Q: A lysine on one helix of the target, human Rho guanine nucleotide exchange factor 33 (ARHGEF33), sits among acidic side chains of an antibody Fv. How should I read changes to this binder?

The target sequence is: KRQTVALELLESERKYVINISLILKIKATFQGSDGKRNSKERSLFPGSLRYLVQQHLDLLHALQERVLKWPRQGVLGDLFLKLTNDENNFLDYYVAYLRDLPECISLVHVVVLKEGDEEIKSDIYTLFFHIVQRIPEYLIHLQNVLKFTEQEHPDYYLLLVCVQRLRVFISHYTLL

The starting binder is: VH: QVQLVESGGGVVQPGRSLRLSCTASGFTFSKYEMHWVRQAPAKGLEWVAEISYDGRYKYYADSVKGRFTFSRDNSQDTLYLQLNSLRPEDTAVYYCARDSFYETGYDAFDIWGQGTMVTVSS VL: AIRMTQSPSSFSASTGDRVTITCRASEGISNYVAWYQQKSGKAPKFLIYAASTLQSGVPSRFSGSGSGTDFTLTINSLQSEDFATYYCQQYDSYPYTFGQGTRVEIT

Backbone model:
């Protein structure tokens, strides 16, 4: 049962990472290293986008290694503790992403209207939103793993801390 | 063993068409963006085209846009490049290459085929 | 399109030499640079991505550096199997472009 929900998390992360990789391809259709040319031009894409994509990919690789070779008494909490630690700055990157996003959406709307390509605009908005939703989705996945984790299991306390960290982070989201 | 194998090259007259194929093995093909890169005899490398993992997005170099069409069949782990209205300057070895994003997070080319030669001359 | 200019175009070297190849982008491209090795009659081989990160399996004598517009590939002790042509490539924006290549020849 724990293995089943762990596999669901792995598959969800795989689909998420492959899908958000498309945002980097769309970004590459606009010249410049990060969508900015100088201090006077506004960026079409959040500055933390590249870092978030890489961290999600690194998590995917770690999940693949752990879940596909699922040991007796498999543990996931350590991966998410590492991800959410203060030293990693992962959640700080999400804060920066959320802070940048409204202006990026506004600029994309203007650029795509000028070009007349409604399909690309819809795809960009969808991809931006997938990144926003991913932290709440991690919380749901980890709660499901915890549900099937006995208190004596080595993963129990690790998951409990991860869930609490994500809950606290999400509560700050709604105030922003 | 991760491998890409191109086929379909040949000698054709200007204005004619060819269809190149690239067959992948040893990895989960449908997870990867894919590219075509060409190299004229005794010249450098030129990026030609890219296709997204699901075939939804396609990007072309200006020199081939409107003449070449990139497609993929994820059920057969195969790429296709349709080369129409061929010109002498299209003469090159054509490589298929795997985008490294899924491996590295960056869109470099981590696996290359051996190439197939296309010669366009009268 | 972003132009990638390599220097030198070619040079001769002996085994054990330290070799440095430079690549300049016509616009800022952050660290979105890869390096490839191509031996005569063969497909290119992936060496470095993100300007300085070595691909798995690439010998540690290879290193890359740079950011923005100026990038270098260094081979610290050239081996007999390193005589080849080297290409830099940017993947910051479409169209992706390669440098013209640098041929490292035996003296």
């Amino acid at each position: 049962k724990r293995q089943t929900v762990a596999l669901e998390l792995l598959e969800s992360e795989r689909k998420y990472v492959i899908n958000i990789s498309l945002i980097l391809k769309i970004k590459a259709t606009f010249q410049g290293s990060d969508g900015k040319r100088n201090s006077k031009e506004r960026s079409l894409f959040p500055g933390s986008l590249r870092y978030l994509v890489q961290q999600h990919l690194d998590l995917l690789h770690a999940l693949q290694e752990r879940v596909l070779k699922w040991p007796r008494q498999g543990v996931l909490g350590d991966l998410f503790l590492k991800l959410t630690n203060d030293e990693n700055n992962f959640l700080d990157y999400y804060v920066a992403y959320l802070r940048d996003l409204p202006e990026c959406i506004s600029l994309v709307h203007v650029v795509v209207l000028k070009e007349g390509d409604e399909e690309i605009k819809s795809d960009i908005y969808t991809l931006f939103f997938h990144i926003v939703q991913r932290i709440p989705e991690y919380l749901i996945h980890l709660q499901n793993v915890l549900k099937f984790t006995e208190q004596e299991h080595p993963d129990y306390y690790l998951l409990l801390v991860c869930v609490q960290r994500l809950r606290v982070f999400i509560s700050h989201y709604t105030l922003l | 063993q991760v491998q890409l194998v191109e086929s379909g090259g040949g000698v054709v007259q200007p204005g004619r068409s060819l269809r190149l194929s690239c067959t992948a093995s040893g990895f989960t093909f449908s997870k990867y963006e894919m590219h075509w890169v060409r190299q004229a005899p005794a010249k450098g490398l030129e990026w030609v085209a890219e296709i997204s993992y699901d075939g939804r997005y396609k990007y072309y170099a200006d020199s081939v846009k409107g003449r070449f069409t990139f497609s993929r069949d994820n059920s057969q782990d195969t790429l296709y490049l349709q080369l129409n209205s061929l010109r002498p300057e299209d003469t090159a070895v054509y490589y298929c290459a795997r985008d490294s994003f899924y491996e590295t997070g960056y869109d470099a080319f981590d696996i290359w085929g051996q190439g197939t030669m296309v010669t366009v001359s009268s | 399109a972003i132009r990638m200019t390599q220097s030198p175009s070619s040079f001769s070297a002996s085994t054990g030499d330290r070799v440095t190849i430079t690549c300049r982008a016509s616009e800022g491209i952050s660290n979105y640079v890869a390096w490839y090795q191509q031996k005569s009659g063969k497909a290119p081989k992936f060496l470095i991505y993100a300007a300085s990160t070595l691909q798995s399996g690439v010998p540690s004598r290879f290193s890359g550096s740079g950011s923005g517009t100026d990038f270098t590939l260094t081979i610290n002790s050239l081996q007999s199997e390193d005589f080849a042509t080297y290409y830099c490539q940017q993947y910051d924006s479409y169209p992706y472009t390669f440098g013209q290549g640098t041929r490292v020849e035996i003296t």

A: As predictions: the structures are modeled, and the binding effects estimated from them have no experimental test. HC and LC mark the binder's heavy and light chains, each numbered sequentially. That lysine is target Lys25, which forms salt bridges with HC Glu50, Asp99 and Asp107. Each variant is compared with the template, the best design so far.

Q: Does HC E33I make this binder stickier to the target?

A: No, probably less sticky, by prediction. In CDR-H1, isoleucine rests against target Lys25 as glutamate does, but without the complementary charge. Elsewhere, LC Tyr94 loses its backbone hydrogen bond to target Ala28 while other contacts form, so the cause is unclear.

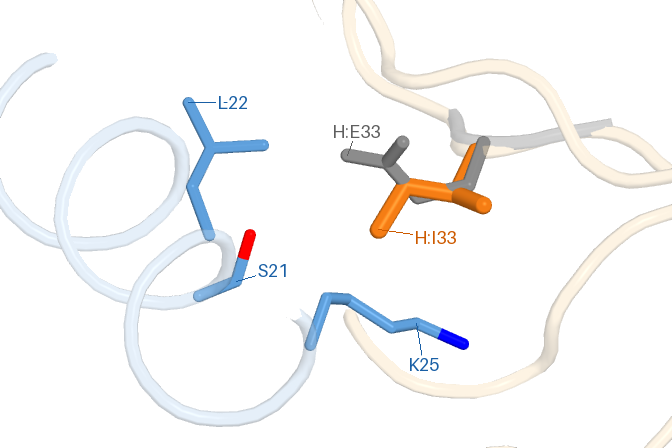
HC E33I is shown with the old side chain gray, the new one orange, and target Ser21, Leu22 and Lys25 blue. Dashes in these pictures mark polar contacts in a single prediction; the text counts only contacts that most of the models share.

Q: Does the HC E33V variant bind more tightly than the template?

A: No, predicted binding is essentially unchanged. Valine also lies against target Lys25. The glutamate makes no salt bridge there, which may be why its charge is dispensable.

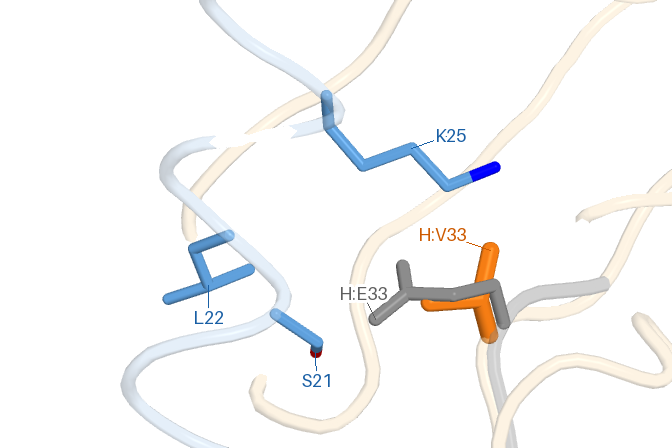
HC E33V is shown with target Ser21, Leu22 and Lys25.

Q: Is LC I29Y an upgrade?

A: No, more of a predicted sidegrade. Neither side chain at this CDR-L1 position keeps in touch with the target, and the contacts that shift elsewhere bring no net benefit.

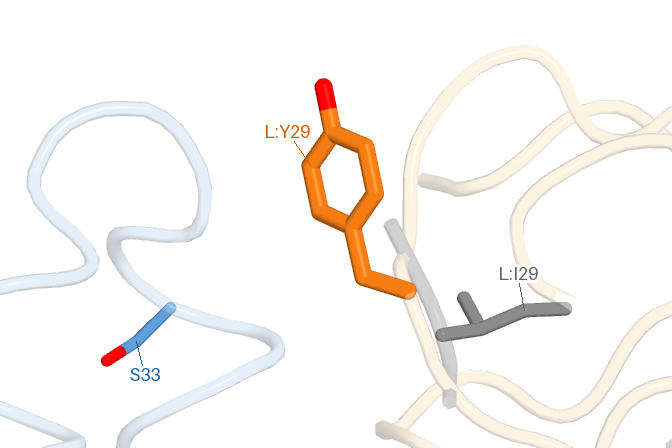
LC I29Y is shown with target Ser33.

Q: Does HC D99E make the binder stickier?

A: No, it is predicted to be far less sticky. The CDR-H3 aspartate forms a salt bridge with target Lys25, whereas the variant cannot be placed reliably on the target. Glutamate keeps the charge but adds a methylene, suggesting that reach matters here.

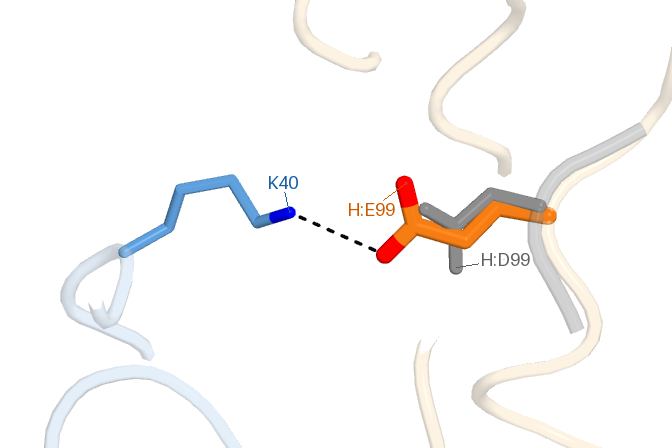
HC D99E is shown with target Lys40, the old binder laid onto the new pose.

Q: With HC Y102H and HC E103D together, is binding tighter?

A: No, predicted binding is far weaker. In the template's CDR-H3, Tyr102 lies against target Ile18 and Leu60 and hydrogen-bonds to Gln64 and, through backbone, His61. HC Glu103 only grazes target His61. The variant has no dependable bound arrangement, and neither change can be blamed alone.

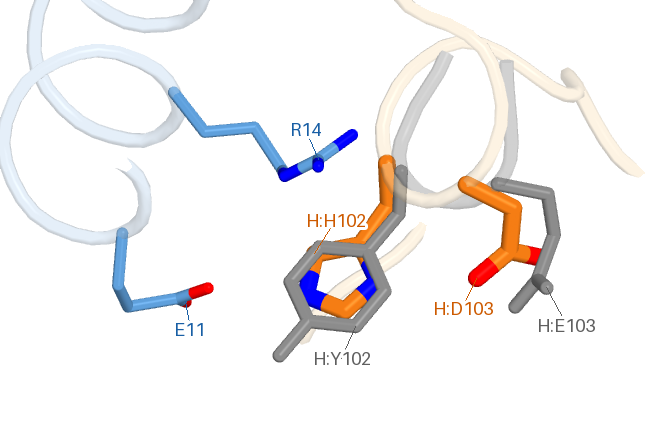
HC Y102H and E103D are shown with target Glu11 and Arg14, the old binder laid onto the new pose.

Q: Is HC E33D an upgrade?

A: Yes, a predicted upgrade, and it becomes the template. Where glutamate merely touches target Lys25, aspartate forms a salt bridge. The shorter side chain seems to position its carboxylate better, outweighing a lost backbone hydrogen bond between HC Thr104 and target Gln54.

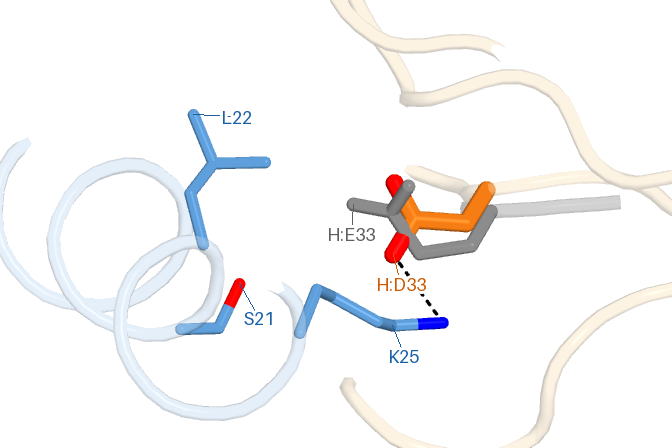
HC E33D is shown with target Ser21, Leu22 and Lys25.

Q: Does HC G105A make the binder stickier?

A: No, far less sticky in the modeling. This CDR-H3 glycine makes a backbone hydrogen bond to target Arg50, and with alanine no trustworthy complex emerges. The loop may be disturbed, but there are no reliable contacts to show how.

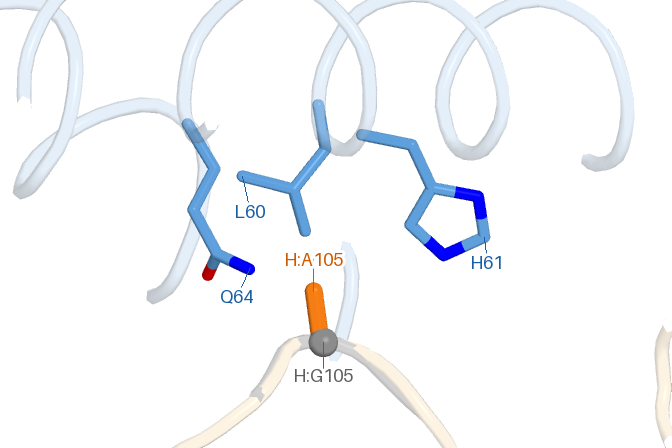
HC G105A is shown with target Leu60, His61 and Gln64, the old binder laid onto the new pose.

Q: Does the HC Y102L variant bind more tightly than the template?

A: No, computed binding is essentially unchanged. Leucine keeps the contact with target Ile18 and the backbone hydrogen bond to His61, but gives up tyrosine's contacts with Arg14, Leu60 and Gln64. The retained interactions may be the ones that matter most. Tyrosine stays.

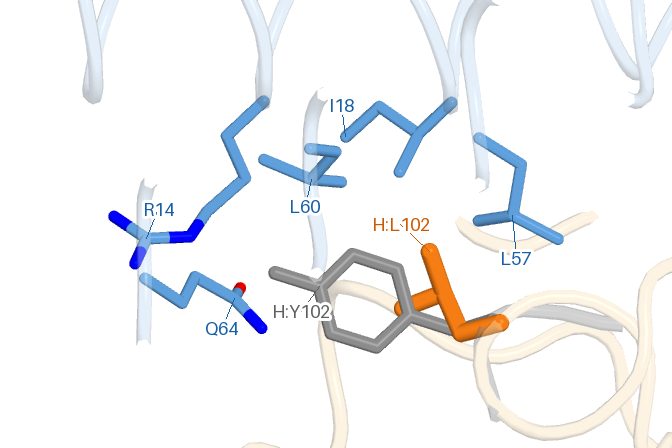
HC Y102L is shown with target Arg14, Ile18, Leu57, Leu60 and Gln64.

Q: Is HC E50D an upgrade?

A: Yes, an upgrade by prediction, and it joins the template. This CDR-H2 position keeps its salt bridge to target Lys25 but stops pressing against it. That lysine also loses its contact with HC Tyr59 and its salt bridge with HC Asp107. A shorter acid may fit more comfortably, though the contacts alone do not explain the gain.

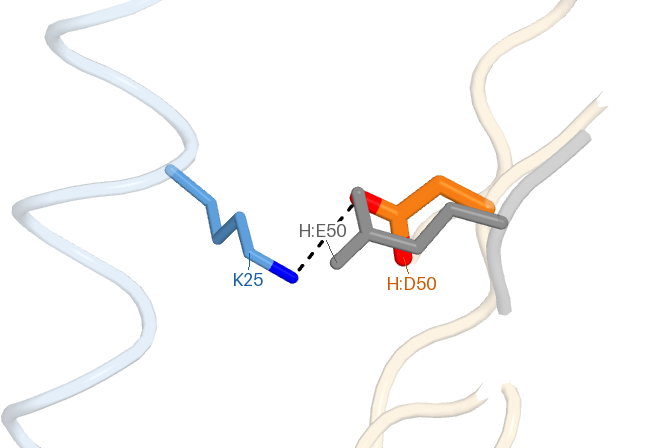
HC E50D is shown with target Lys25.

Q: Does HC Y53F make the binder stickier?

A: No, it is expected to be about equally sticky. Either CDR-H2 ring covers target Ile18, Asn19 and Leu22, suggesting that the ring matters more than the hydroxyl. The template keeps tyrosine.

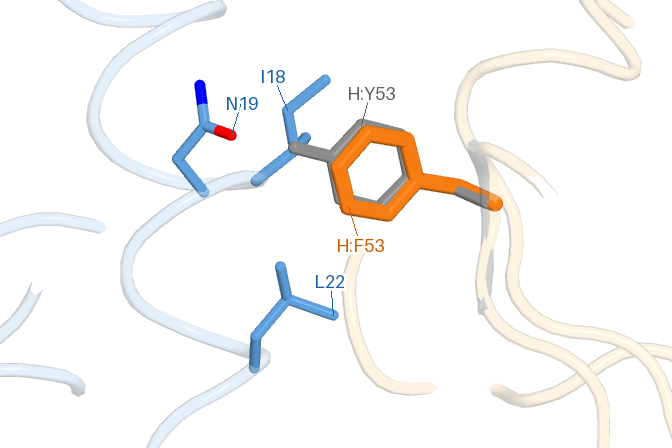
HC Y53F is shown with target Ile18, Asn19 and Leu22.

Q: Does the HC K31W variant bind more tightly?

A: Yes, it is predicted to bind more tightly, and it becomes the template. The CDR-H1 lysine puts a positive charge against target Arg14. Tryptophan lies against both Arg14 and Ile18, plausibly replacing repulsion with a broad surface suited to arginine and nonpolar neighbors. HC Phe101 also gains contact with target Leu57, while LC Tyr32 leaves target Arg50.

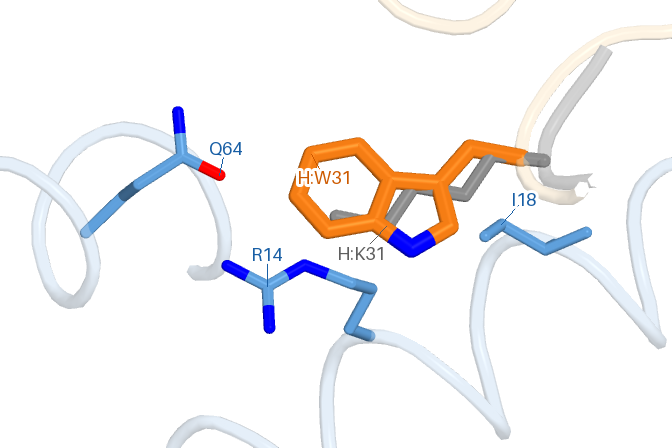
HC K31W is shown with target Arg14, Ile18 and Gln64.

Q: Is LC G28R an upgrade?

A: No, a sidegrade in the predictions, so it is left out. Neither glycine nor arginine at this CDR-L1 position holds on to the target. New LC contacts with target Gly32 and Ser33 appear, while HC Arg56 loses its hydrogen bond to target Asn19.

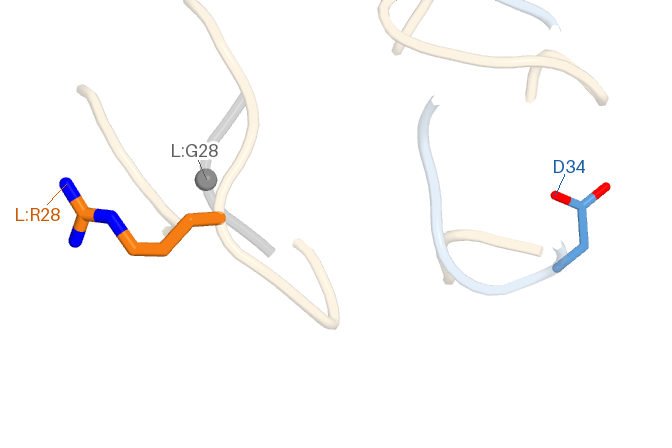
LC G28R is shown with target Asp34.

Q: Does HC G105N make the binder stickier?

A: No, about equally sticky as modeled, so glycine stays. Asparagine keeps the backbone hydrogen bond to target Arg50, adds another to it, and touches Gln54 and Leu57. Losses elsewhere, including HC Tyr57's hydrogen bond to target Asp123, may offset this. Since asparagine fits, size alone cannot explain the alanine result.

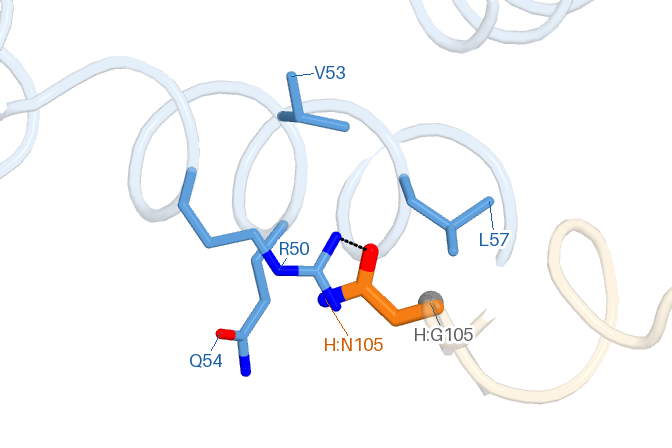
HC G105N is shown with target Arg50, Val53, Gln54 and Leu57.

Q: Does the LC Y94W variant bind more tightly than the template?

A: No, predicted binding is essentially unchanged. In CDR-L3, tryptophan preserves tyrosine's contacts with target Ala28 and Thr29 and the backbone hydrogen bond to Ala28, but no longer touches Lys25. The larger ring appears to offer no advantage.

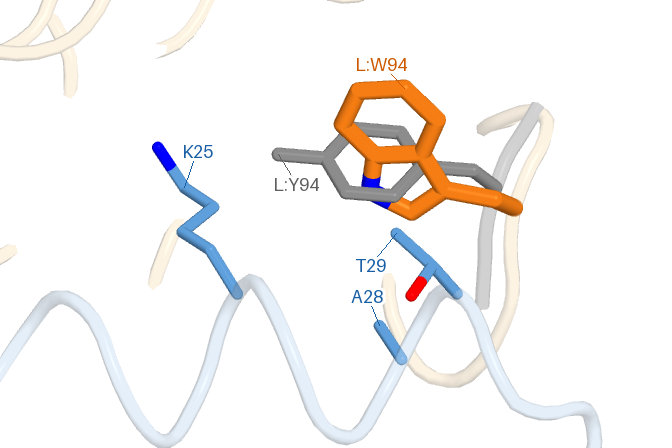
LC Y94W is shown with target Lys25, Ala28 and Thr29.

Q: Which design ranks best overall?

A: The one carrying HC K31W, E33D and E50D. It is predicted to bind far better than the start, with a confidently modeled interface.

Its sequence is: VH: QVQLVESGGGVVQPGRSLRLSCTASGFTFSWYDMHWVRQAPAKGLEWVADISYDGRYKYYADSVKGRFTFSRDNSQDTLYLQLNSLRPEDTAVYYCARDSFYETGYDAFDIWGQGTMVTVSS VL: AIRMTQSPSSFSASTGDRVTITCRASEGISNYVAWYQQKSGKAPKFLIYAASTLQSGVPSRFSGSGSGTDFTLTINSLQSEDFATYYCQQYDSYPYTFGQGTRVEIT

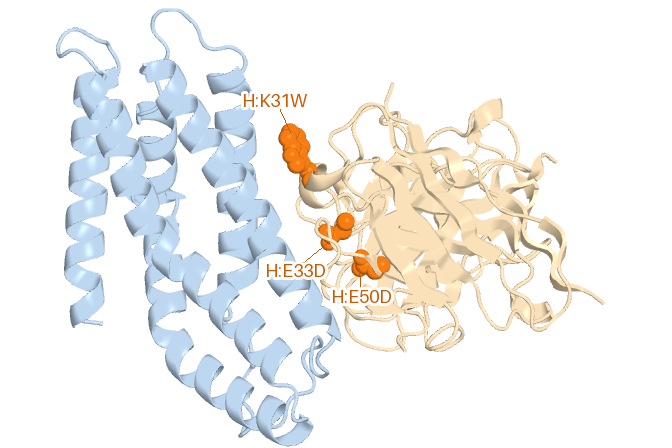
The whole final complex is shown with the target pale blue, the binder pale orange, and the side chains from HC K31W, E33D and E50D as orange spheres.

Q: What does this target want from a binder?

A: The predictions favor short acids around target Lys25, with aspartate preferred to glutamate at HC 33, 50 and 99. Beside target Arg14 and Ile18, they favor tryptophan over a positively charged lysine at HC 31.

Aromatic residues supply much of the remaining modeled interface. HC Tyr53 and Tyr57 cover target Leu22, HC Phe101 meets target Val17, Val53 and Leu57, HC Tyr102 spans target Ile18 and Leu60, and LC Tyr94 rests on target Ala28 and Thr29. There is some latitude: phenylalanine at HC 53, leucine at HC 102 and tryptophan at LC 94 each do about as well, as does asparagine for glycine at HC 105, whose backbone bond to target Arg50 survives.

The predictions argue strongly against HC D99E, HC G105A and the HC Y102H and E103D pair, and tentatively against HC E33I. They show no benefit from the changes at LC 28 and 29, whose side chains make no lasting contact with the target.